Side-chain substitutions in a minibinder against a Ferrimonas MarR regulator

A tyrosine in a loop, flanked by charged side chains, marks the site studied here on the target, a MarR family DNA-binding transcriptional regulator from Ferrimonas. The site also takes in an isoleucine and a lysine in strands and a helical surface bearing arginines. All structures and binding effects below are model predictions, and experiments might show otherwise.

The target sequence is: MAQAQLSKLMDAVEIFRDVYSEIPPQTCLMFMQVCQEEGCSIKDLQERFEMSQASASRNARLLSDRVHSGRQGLGLVELRIDEQDYRIKRAYLTEKGREIRDRLTNIV

The starting binder, 93 residues long, is: PSPEEEERELRRRYYKYLMYALEELVELLDEMEKEGIDVGEAREKVKMYAEIAKGLNAKQLLELIDIVEDFTDYNEDELARVIRRKRREGGGQ

In silico complex, binder last:
């Protein structure tokens, strides 16, 4: 049933497009990794997906409630500066982020 | 802990992160200068950010961190463009 499996993948992509029609693929990957491991650092995500620091920073901020220059982000994660190591930012799901996670997991 | 104690702890944590972020930006500007990019205006902004930070509360420090990180991202892209151009023009591999 390869056609049915591709339909599920298309549905997942449409969920992301419904959130933001121009959502970058790497933003989607980062979000799904946070869904699997809340509290993972931006550096972990950068290394996992082989991103430049600038790309990882931009994608992480897009996922959060704030992007650069004060523009509203997607609101799917909250970025927290680590209590133990001030050089680390960690990503956690918001309520909206958990809703999107649930929609994605209900398809697949 | 009282609201004042929580504010003081958050301010201290965010101030340390900001200083780290500014140090990273300075290192980037040093690399850009080695590539021949004029960084004079950027260095003045770094000095301004460091001075402004001294009077900010925790919330304001978070906003300044966003500004500094945006500026760093812009400059990283600038450096990357210059390096790629030099490689294409036979300046390296």
């Amino acid at each position: 049933m390869a056609q049915a499996q591709l339909s599920k993948l298309m549905d997942a992509v449409e969920i992301f497009r419904d959130v933001y029609s121009e959502i970058p693929p790497q933003t989607c990957l980062m979000f799904m990794q946070v869904c699997q491991e809340e509290g993972c650092s931006i550096k972990d995500l950068q290394e996992r997906f082989e991103m430049s620091q600038a790309s990882a920073s931009r994608n992480a901020r897009l996922l959060s409630d704030r992007v650069h220059s004060g523009r509203q982000g997607l609101g799917l994660v909250e970025l927290r500066i680590d209590e133990q190591d001030y050089r680390i930012k960690r990503a956690y799901l918001t309520e909206k982020g958990r809703e999107i996670r649930d929609r994605l997991t209900n398809i697949v | 802990p009282s609201p004042e104690e929580e504010e003081r702890e958050l301010r201290r944590r965010y101030y340390k992160y900001l200083m780290y972020a500014l140090e990273e930006l300075v290192e980037l500007l040093d690399e850009m200068e080695k590539e021949g990019i004029d960084v004079g205006e950027a260095r003045e902004k770094v000095k301004m950010y460091a001075e402004i930070a001294k009077g900010l509360n925790a919330k304001q420090l978070l906003e300044l961190i966003d500004i500094v990180e945006d500026f760093t991202d812009y400059n990283e892209d600038e450096l990357a463009r210059v390096i790629r151009r030099k490689r294409r023009e036979g300046g390296g591999q």

Helix 1 of the binder lies against target Ile81 and the loop around Tyr86, while helix 3 presents acidic residues to target Arg58, Arg61, Arg66 and Lys89. Every substitution is made in the binder. Each variant is compared with the parent, the best design so far, which is replaced only when a variant improves on it.

With aspartate in place of Glu63, predicted binding is stronger. The glutamate, on helix 3, has no lasting contact with the target, whereas the aspartate forms a salt bridge with target Arg66. The charge is unchanged, so the shorter side chain may position it better in this setting. This variant becomes the parent.

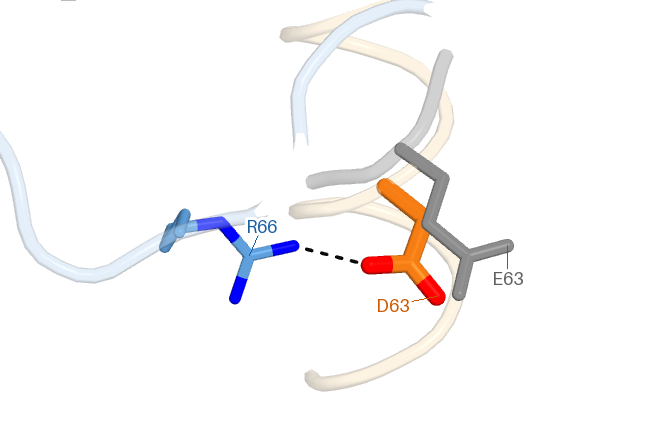
Aspartate in place of Glu63, with the old side chain in gray, the new one in orange and target Arg66 in blue. Only one of the repeated predictions is pictured each time, with dashes for its possible hydrogen bonds; the text goes by what most predictions agree on, which may be fewer bonds.

Isoleucine in place of Asp70 is predicted to stabilize the complex. The aspartate, also on helix 3, pairs with target Arg61 and hydrogen bonds to target Ser69. Isoleucine gives up these interactions to rest against Arg61, and binder Asp73 gains a hydrogen bond to target Ser57. An arginine offers a hydrocarbon stem as well as a charge, and covering it may be worth more than another salt bridge. The substitution is kept.

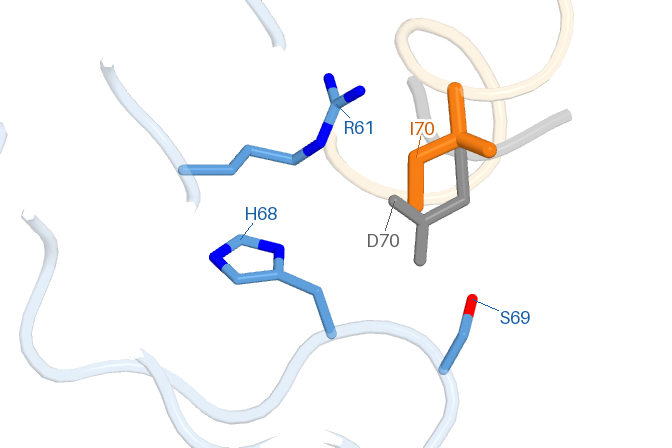
Isoleucine in place of Asp70, with target Arg61, His68 and Ser69.

Serine in place of Glu69 makes predicted binding much weaker. In the parent, this helix 3 glutamate forms a salt bridge with target Lys89, which a short, neutral serine could not maintain. That loss is a plausible cause, although the variant cannot be placed on the target reliably enough to inspect its contacts.

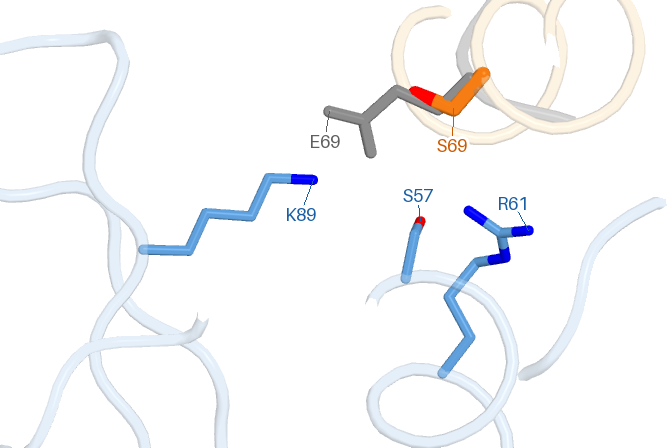
Serine in place of Glu69, with target Ser57, Arg61 and Lys89.

Leucine in place of Arg13 makes predicted binding much stronger. The arginine, on helix 1, lies against target Ile81 and Glu83. Leucine keeps those contacts and also reaches target Tyr86, while binder Glu76 gains a hydrogen bond to the backbone of target Gln53. A compact hydrophobic side chain probably suits the space between isoleucine and tyrosine better than a flexible, charged one. Leu13 is carried forward.

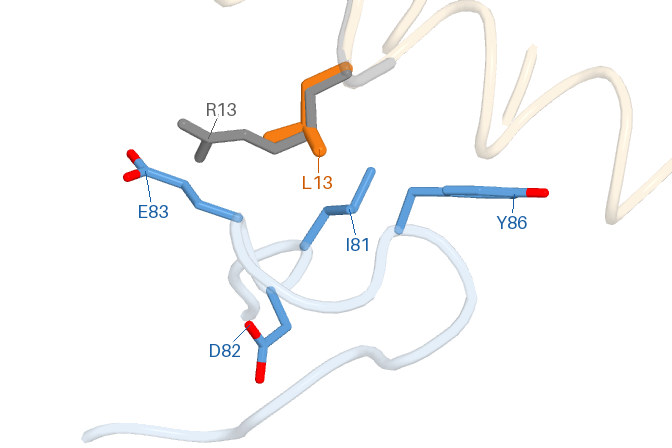
Leucine in place of Arg13, with target Ile81, Asp82, Glu83 and Tyr86.

A variant with arginine in place of Leu13, glutamine in place of Tyr17 and aspartate in place of Ile70 is predicted to destabilize the complex greatly. It undoes two favorable substitutions and removes a ring that lies against target Ile81, Arg87 and Lys89. No dependable bound arrangement emerges, and the loss cannot be divided among the three changes.

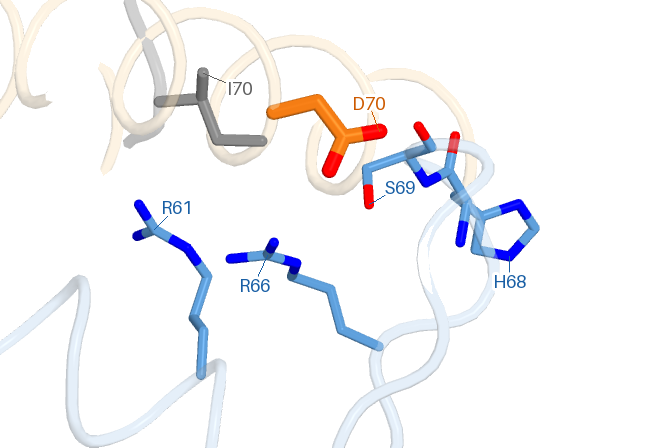
Aspartate in place of Ile70, with target Arg61, Arg66, His68 and Ser69.

With arginine in place of Glu9, lysine in place of Ala21 and serine in place of Thr72, predicted binding is stronger. None of the old residues touches the target consistently. On helix 1, Arg9 now forms a salt bridge with target Glu83 and Lys21 grazes target Gln53, while Ser72 on helix 3 still has no settled partner. Binder Glu24 gains a hydrogen bond to Gln53, and binder Leu62 loses its packing against target Arg66. Putting a positive charge opposite Glu83 is an attractive explanation, but this variant does not isolate it. All three substitutions pass into the parent.

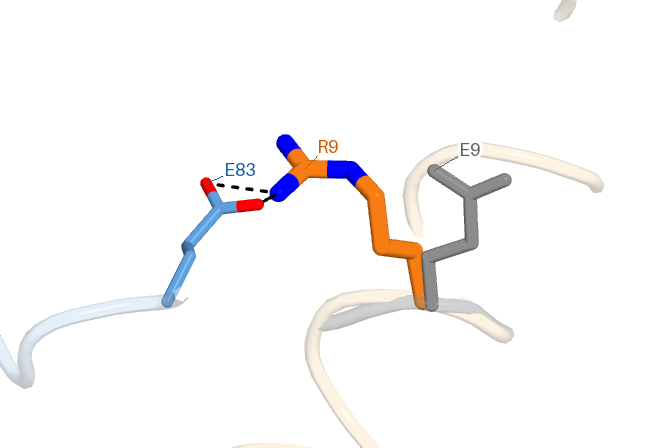
Arginine in place of Glu9, with target Glu83.

Combining arginine in place of Asp63, glutamate in place of Asp66 and arginine in place of Glu76 leaves predicted binding about the same. Position 63 trades its salt bridge with target Arg66 for a close approach of like charges. Binder Glu66 preserves the aspartate's contacts with target Arg66 and His68. Binder Arg76 still leans on target Gln53 but loses the hydrogen bonds to the target backbone there and at Ala54. These contacts would suggest a penalty, so they do not explain the result.

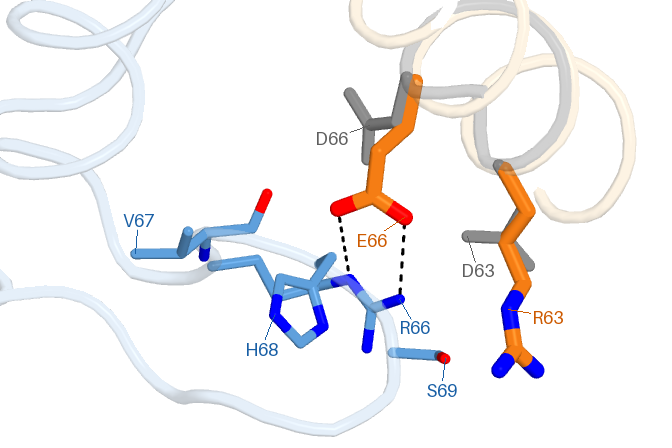
Glutamate in place of Asp66 and arginine in place of Asp63, with target Arg66, Val67, His68 and Ser69.

For isoleucine in place of Lys16, glutamine in place of Asp73 and glutamate in place of Asp77, predicted binding is much weaker. Ile16 still lies against target Tyr86, and Glu77 retains the salt bridge to target Arg58 while adding contact with target Ala54. The clearest change is at position 73, where the salt bridge to target Arg61 becomes a neutral hydrogen bond and the bond to target Ser57 disappears. Losing this carboxylate may be the main cost, though the other substitutions could contribute.

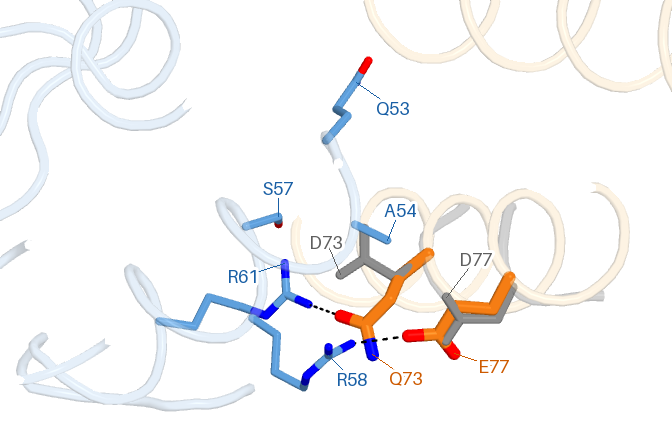
Glutamine in place of Asp73 and glutamate in place of Asp77, with target Ala54, Ser57, Arg58 and Arg61.

Together, tyrosine in place of Leu13, glutamate in place of Asp66 and tyrosine in place of Glu76 are predicted to destabilize the complex substantially. Tyr13 keeps the leucine's partners and adds hydrogen bonds along the target backbone from Asp82 to Tyr86, but binder Arg9 loses its salt bridge to target Glu83. Glu66 behaves like the aspartate it replaces, and Tyr76 hydrogen bonds to target Gln53 while losing target Ala54. Bulky rings may be hard to accommodate at either position. Whatever the cause, added hydrogen bonds do not guarantee a better design.

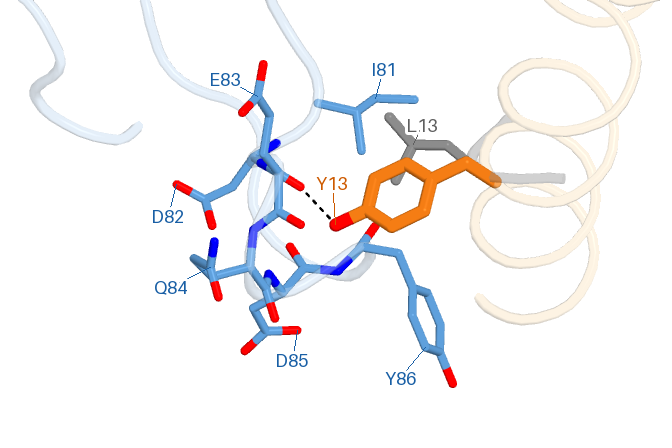
Tyrosine in place of Leu13, with target residues Ile81 through Tyr86.

Glutamate in place of Asp63 has little effect on predicted binding. The salt bridge to target Arg66 is lost, as expected on reversing the first substitution, yet the earlier gain is not undone. The bridge may matter less now that the rest of the interface has changed, which would also fit the tolerance of arginine here. The parent retains Asp63.

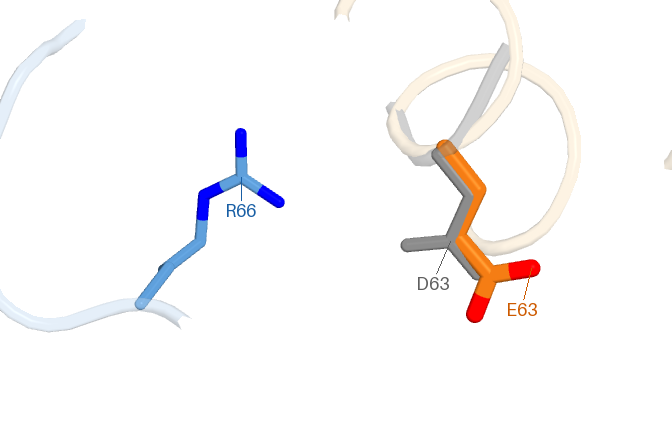
Glutamate in place of Asp63, with target Arg66.

With glutamine in place of Glu24, predicted binding is essentially unchanged. The helix 1 glutamate hydrogen bonds to target Gln53, which the glutamine only brushes. That bond appears to contribute little, perhaps because water can satisfy both side chains about as well.

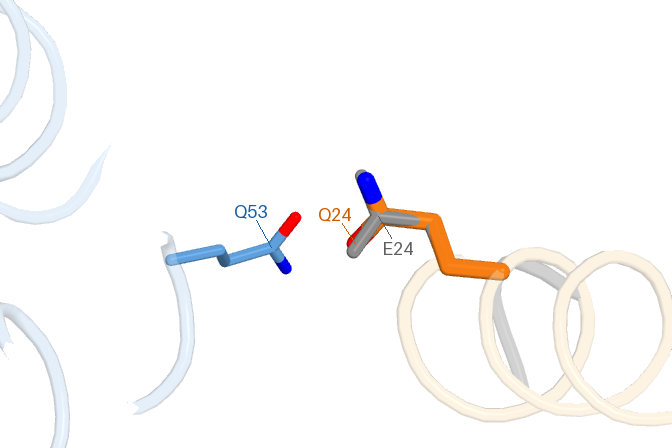
Glutamine in place of Glu24, with target Gln53.

Lysine in place of Arg9 is predicted neither to stabilize nor to destabilize the complex appreciably. Lysine preserves the salt bridge with target Glu83, suggesting that either long, positively charged side chain serves here. Arg9 stays in the parent.

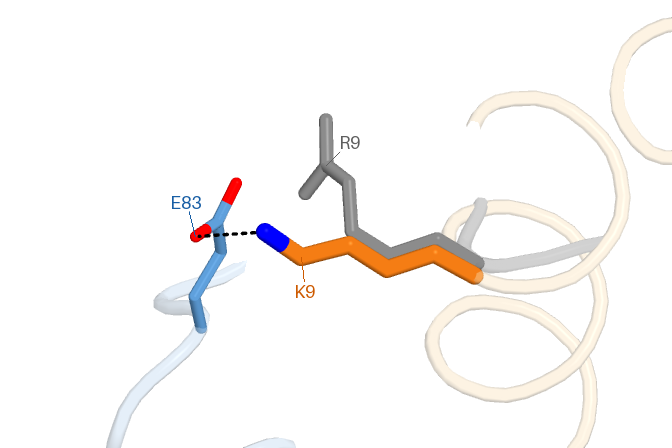
Lysine in place of Arg9, with target Glu83.

Threonine in place of Glu24 gives about the same predicted binding as the parent. The hydrogen bond to target Gln53 again gives way to a glancing contact. Since threonine is both shorter and neutral, neither the reach nor the charge of glutamate seems necessary.

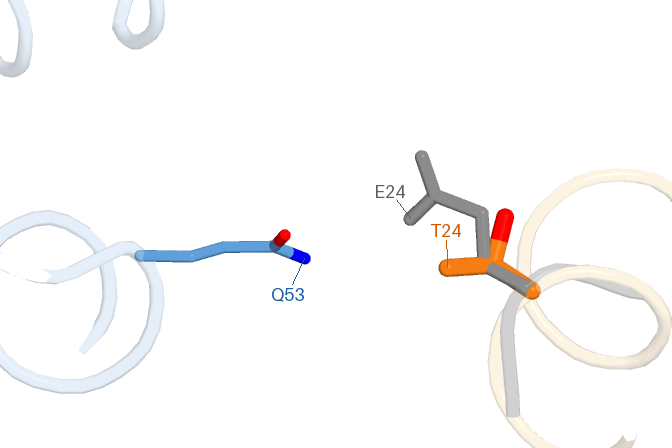
Threonine in place of Glu24, with target Gln53.

With isoleucine in place of Lys21, predicted binding hardly moves. The lysine's faint contact with target Gln53 disappears, as does the hydrogen bond from binder Glu24, while binder Leu62 settles back against target Arg66. The earlier gain from changing positions 9, 21 and 72 together therefore seems not to require lysine here.

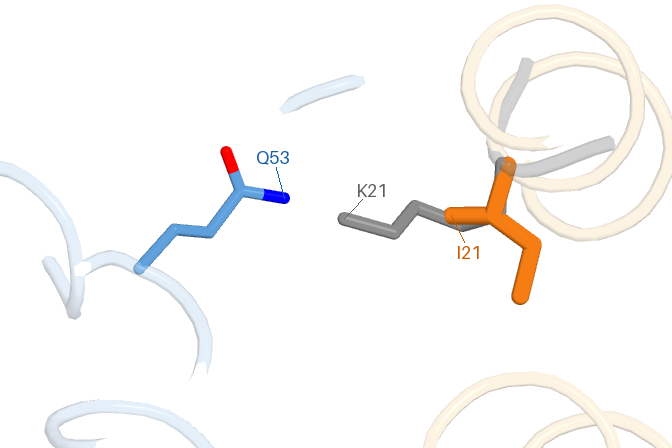
Isoleucine in place of Lys21, with target Gln53.

Arginine in place of Leu62 leaves the predicted stability of the complex much as it was. The leucine, on helix 3, only skims target Arg66. The arginine forms a salt bridge with target Asp65 and makes packing contact and a backbone hydrogen bond with Arg66, though it brings like charges together. Binder Asp66 gains a hydrogen bond to the backbone of target Ser69, and binder Glu69 pairs with target Arg61. Meanwhile, binder Leu13, Tyr17 and Ile70 lose contact with target Tyr86, Arg87 and Arg61, respectively. The gains and losses plausibly cancel.

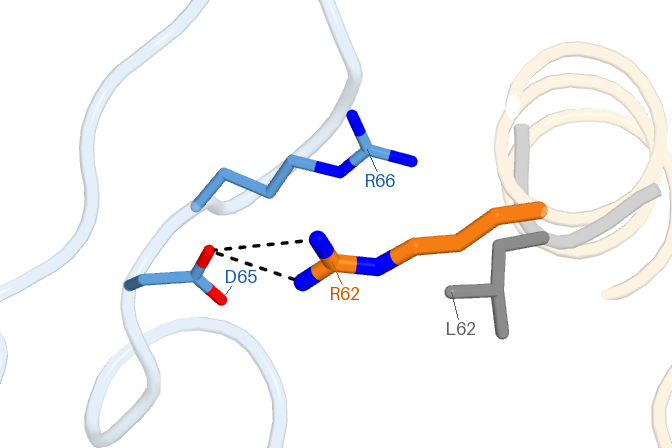
Arginine in place of Leu62, with target Asp65 and Arg66.

A variant with lysine in place of Glu24, alanine in place of Ile70 and histidine in place of Asp73 shows much weaker predicted binding. Lys24 loses the hydrogen bond to target Gln53, a loss tolerated before. Ala70 gives up the isoleucine's packing against target Arg61 and His68 and scarcely reaches target Ser69. His73 remains against target Ala54 but no longer bonds to Ser57 or Arg61, and binder Glu76 lets go of Gln53. The helix 3 changes are the likelier causes, though their effects cannot be separated.

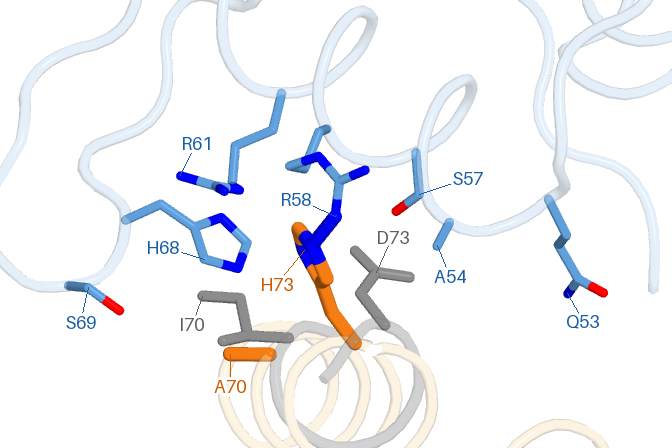
Histidine in place of Asp73 and alanine in place of Ile70, with target Gln53, Ala54, Ser57, Arg61, His68 and Ser69.

Aspartate in place of Tyr17 is predicted to destabilize the complex severely. The tyrosine, on helix 1, spans target Ile81, Arg87 and Lys89, and without it the binder's position becomes uncertain. Although the basic neighbors might seem to invite an acid, this surface probably needs a broad ring against the isoleucine and the hydrocarbon portions of the arginine and lysine. The earlier variant containing Gln17 is consistent with that reading.

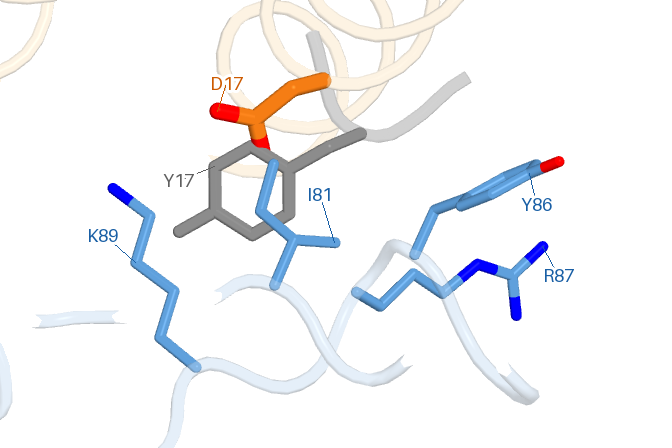
Aspartate in place of Tyr17, with target Ile81, Tyr86, Arg87 and Lys89.

With valine in place of Ile70, predicted binding is similar to the parent's. Valine, shorter by one carbon, loses contact with target His68 but stays against target Arg61. A branched hydrophobic side chain appears sufficient even without the extra reach, and the parent keeps isoleucine.

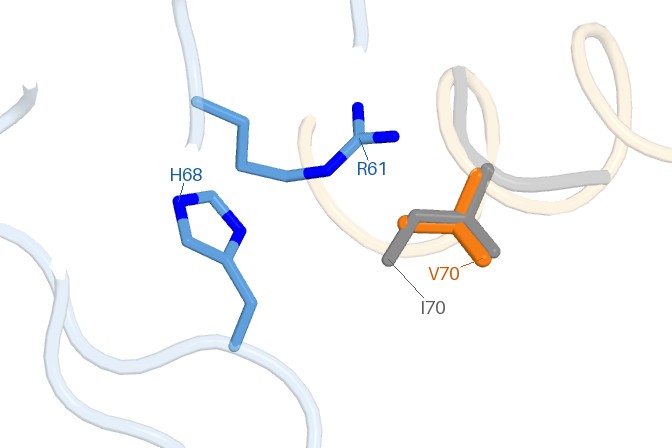
Valine in place of Ile70, with target Arg61 and His68.

The best design overall is the sixth variant, which differs from the start by carrying Arg9, Leu13, Lys21, Asp63, Ile70 and Ser72. Its predicted binding is much stronger than that of the starting binder, and its interface is modelled with confidence.

Its sequence is: PSPEEEERRLRRLYYKYLMYKLEELVELLDEMEKEGIDVGEAREKVKMYAEIAKGLNAKQLLDLIDIVEIFSDYNEDELARVIRRKRREGGGQ

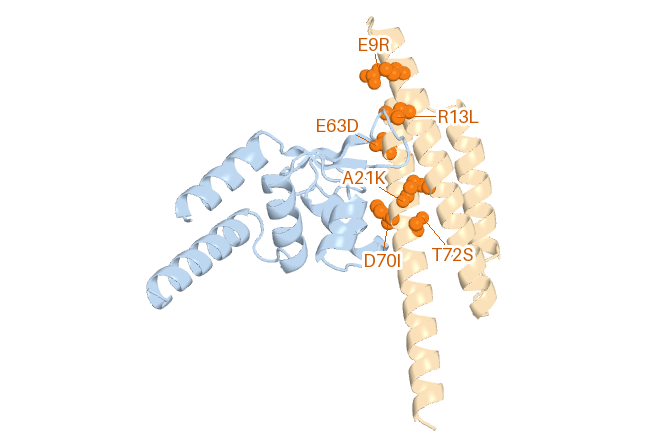
The whole final complex, with the target in pale blue, the binder in pale orange and the side chains that differ from the start as orange spheres.

Against this target, the predictions favor a binder that joins hydrophobic packing on helix 1 to well-placed acids on helix 3. On helix 1 they favor leucine at position 13, against target Ile81 and Tyr86, and tyrosine at position 17, across target Ile81, Arg87 and Lys89. Binder Tyr14, Lys16 and Tyr20 complete this patch, though none is varied alone. Arginine and lysine serve equally at position 9, opposite target Glu83.

On helix 3, the predictions favor glutamate at position 69 for target Lys89, isoleucine or valine at 70 against target Arg61 and, judging from combined substitutions, aspartate at 73 for target Ser57 and Arg61. Acids at positions 66 and 77 pair with target Arg66 and Arg58. Binder positions 21, 24 and 62 tolerate the changes tried, as does 63 in the improved interface. The substitutions to avoid are small or polar residues in place of Tyr17, loss of the acid at 69 or 73, and a return to charged residues at 13 or 70. Tyrosine at 13 or 76 and alanine at 70 are also suspect, although each appears only alongside other changes.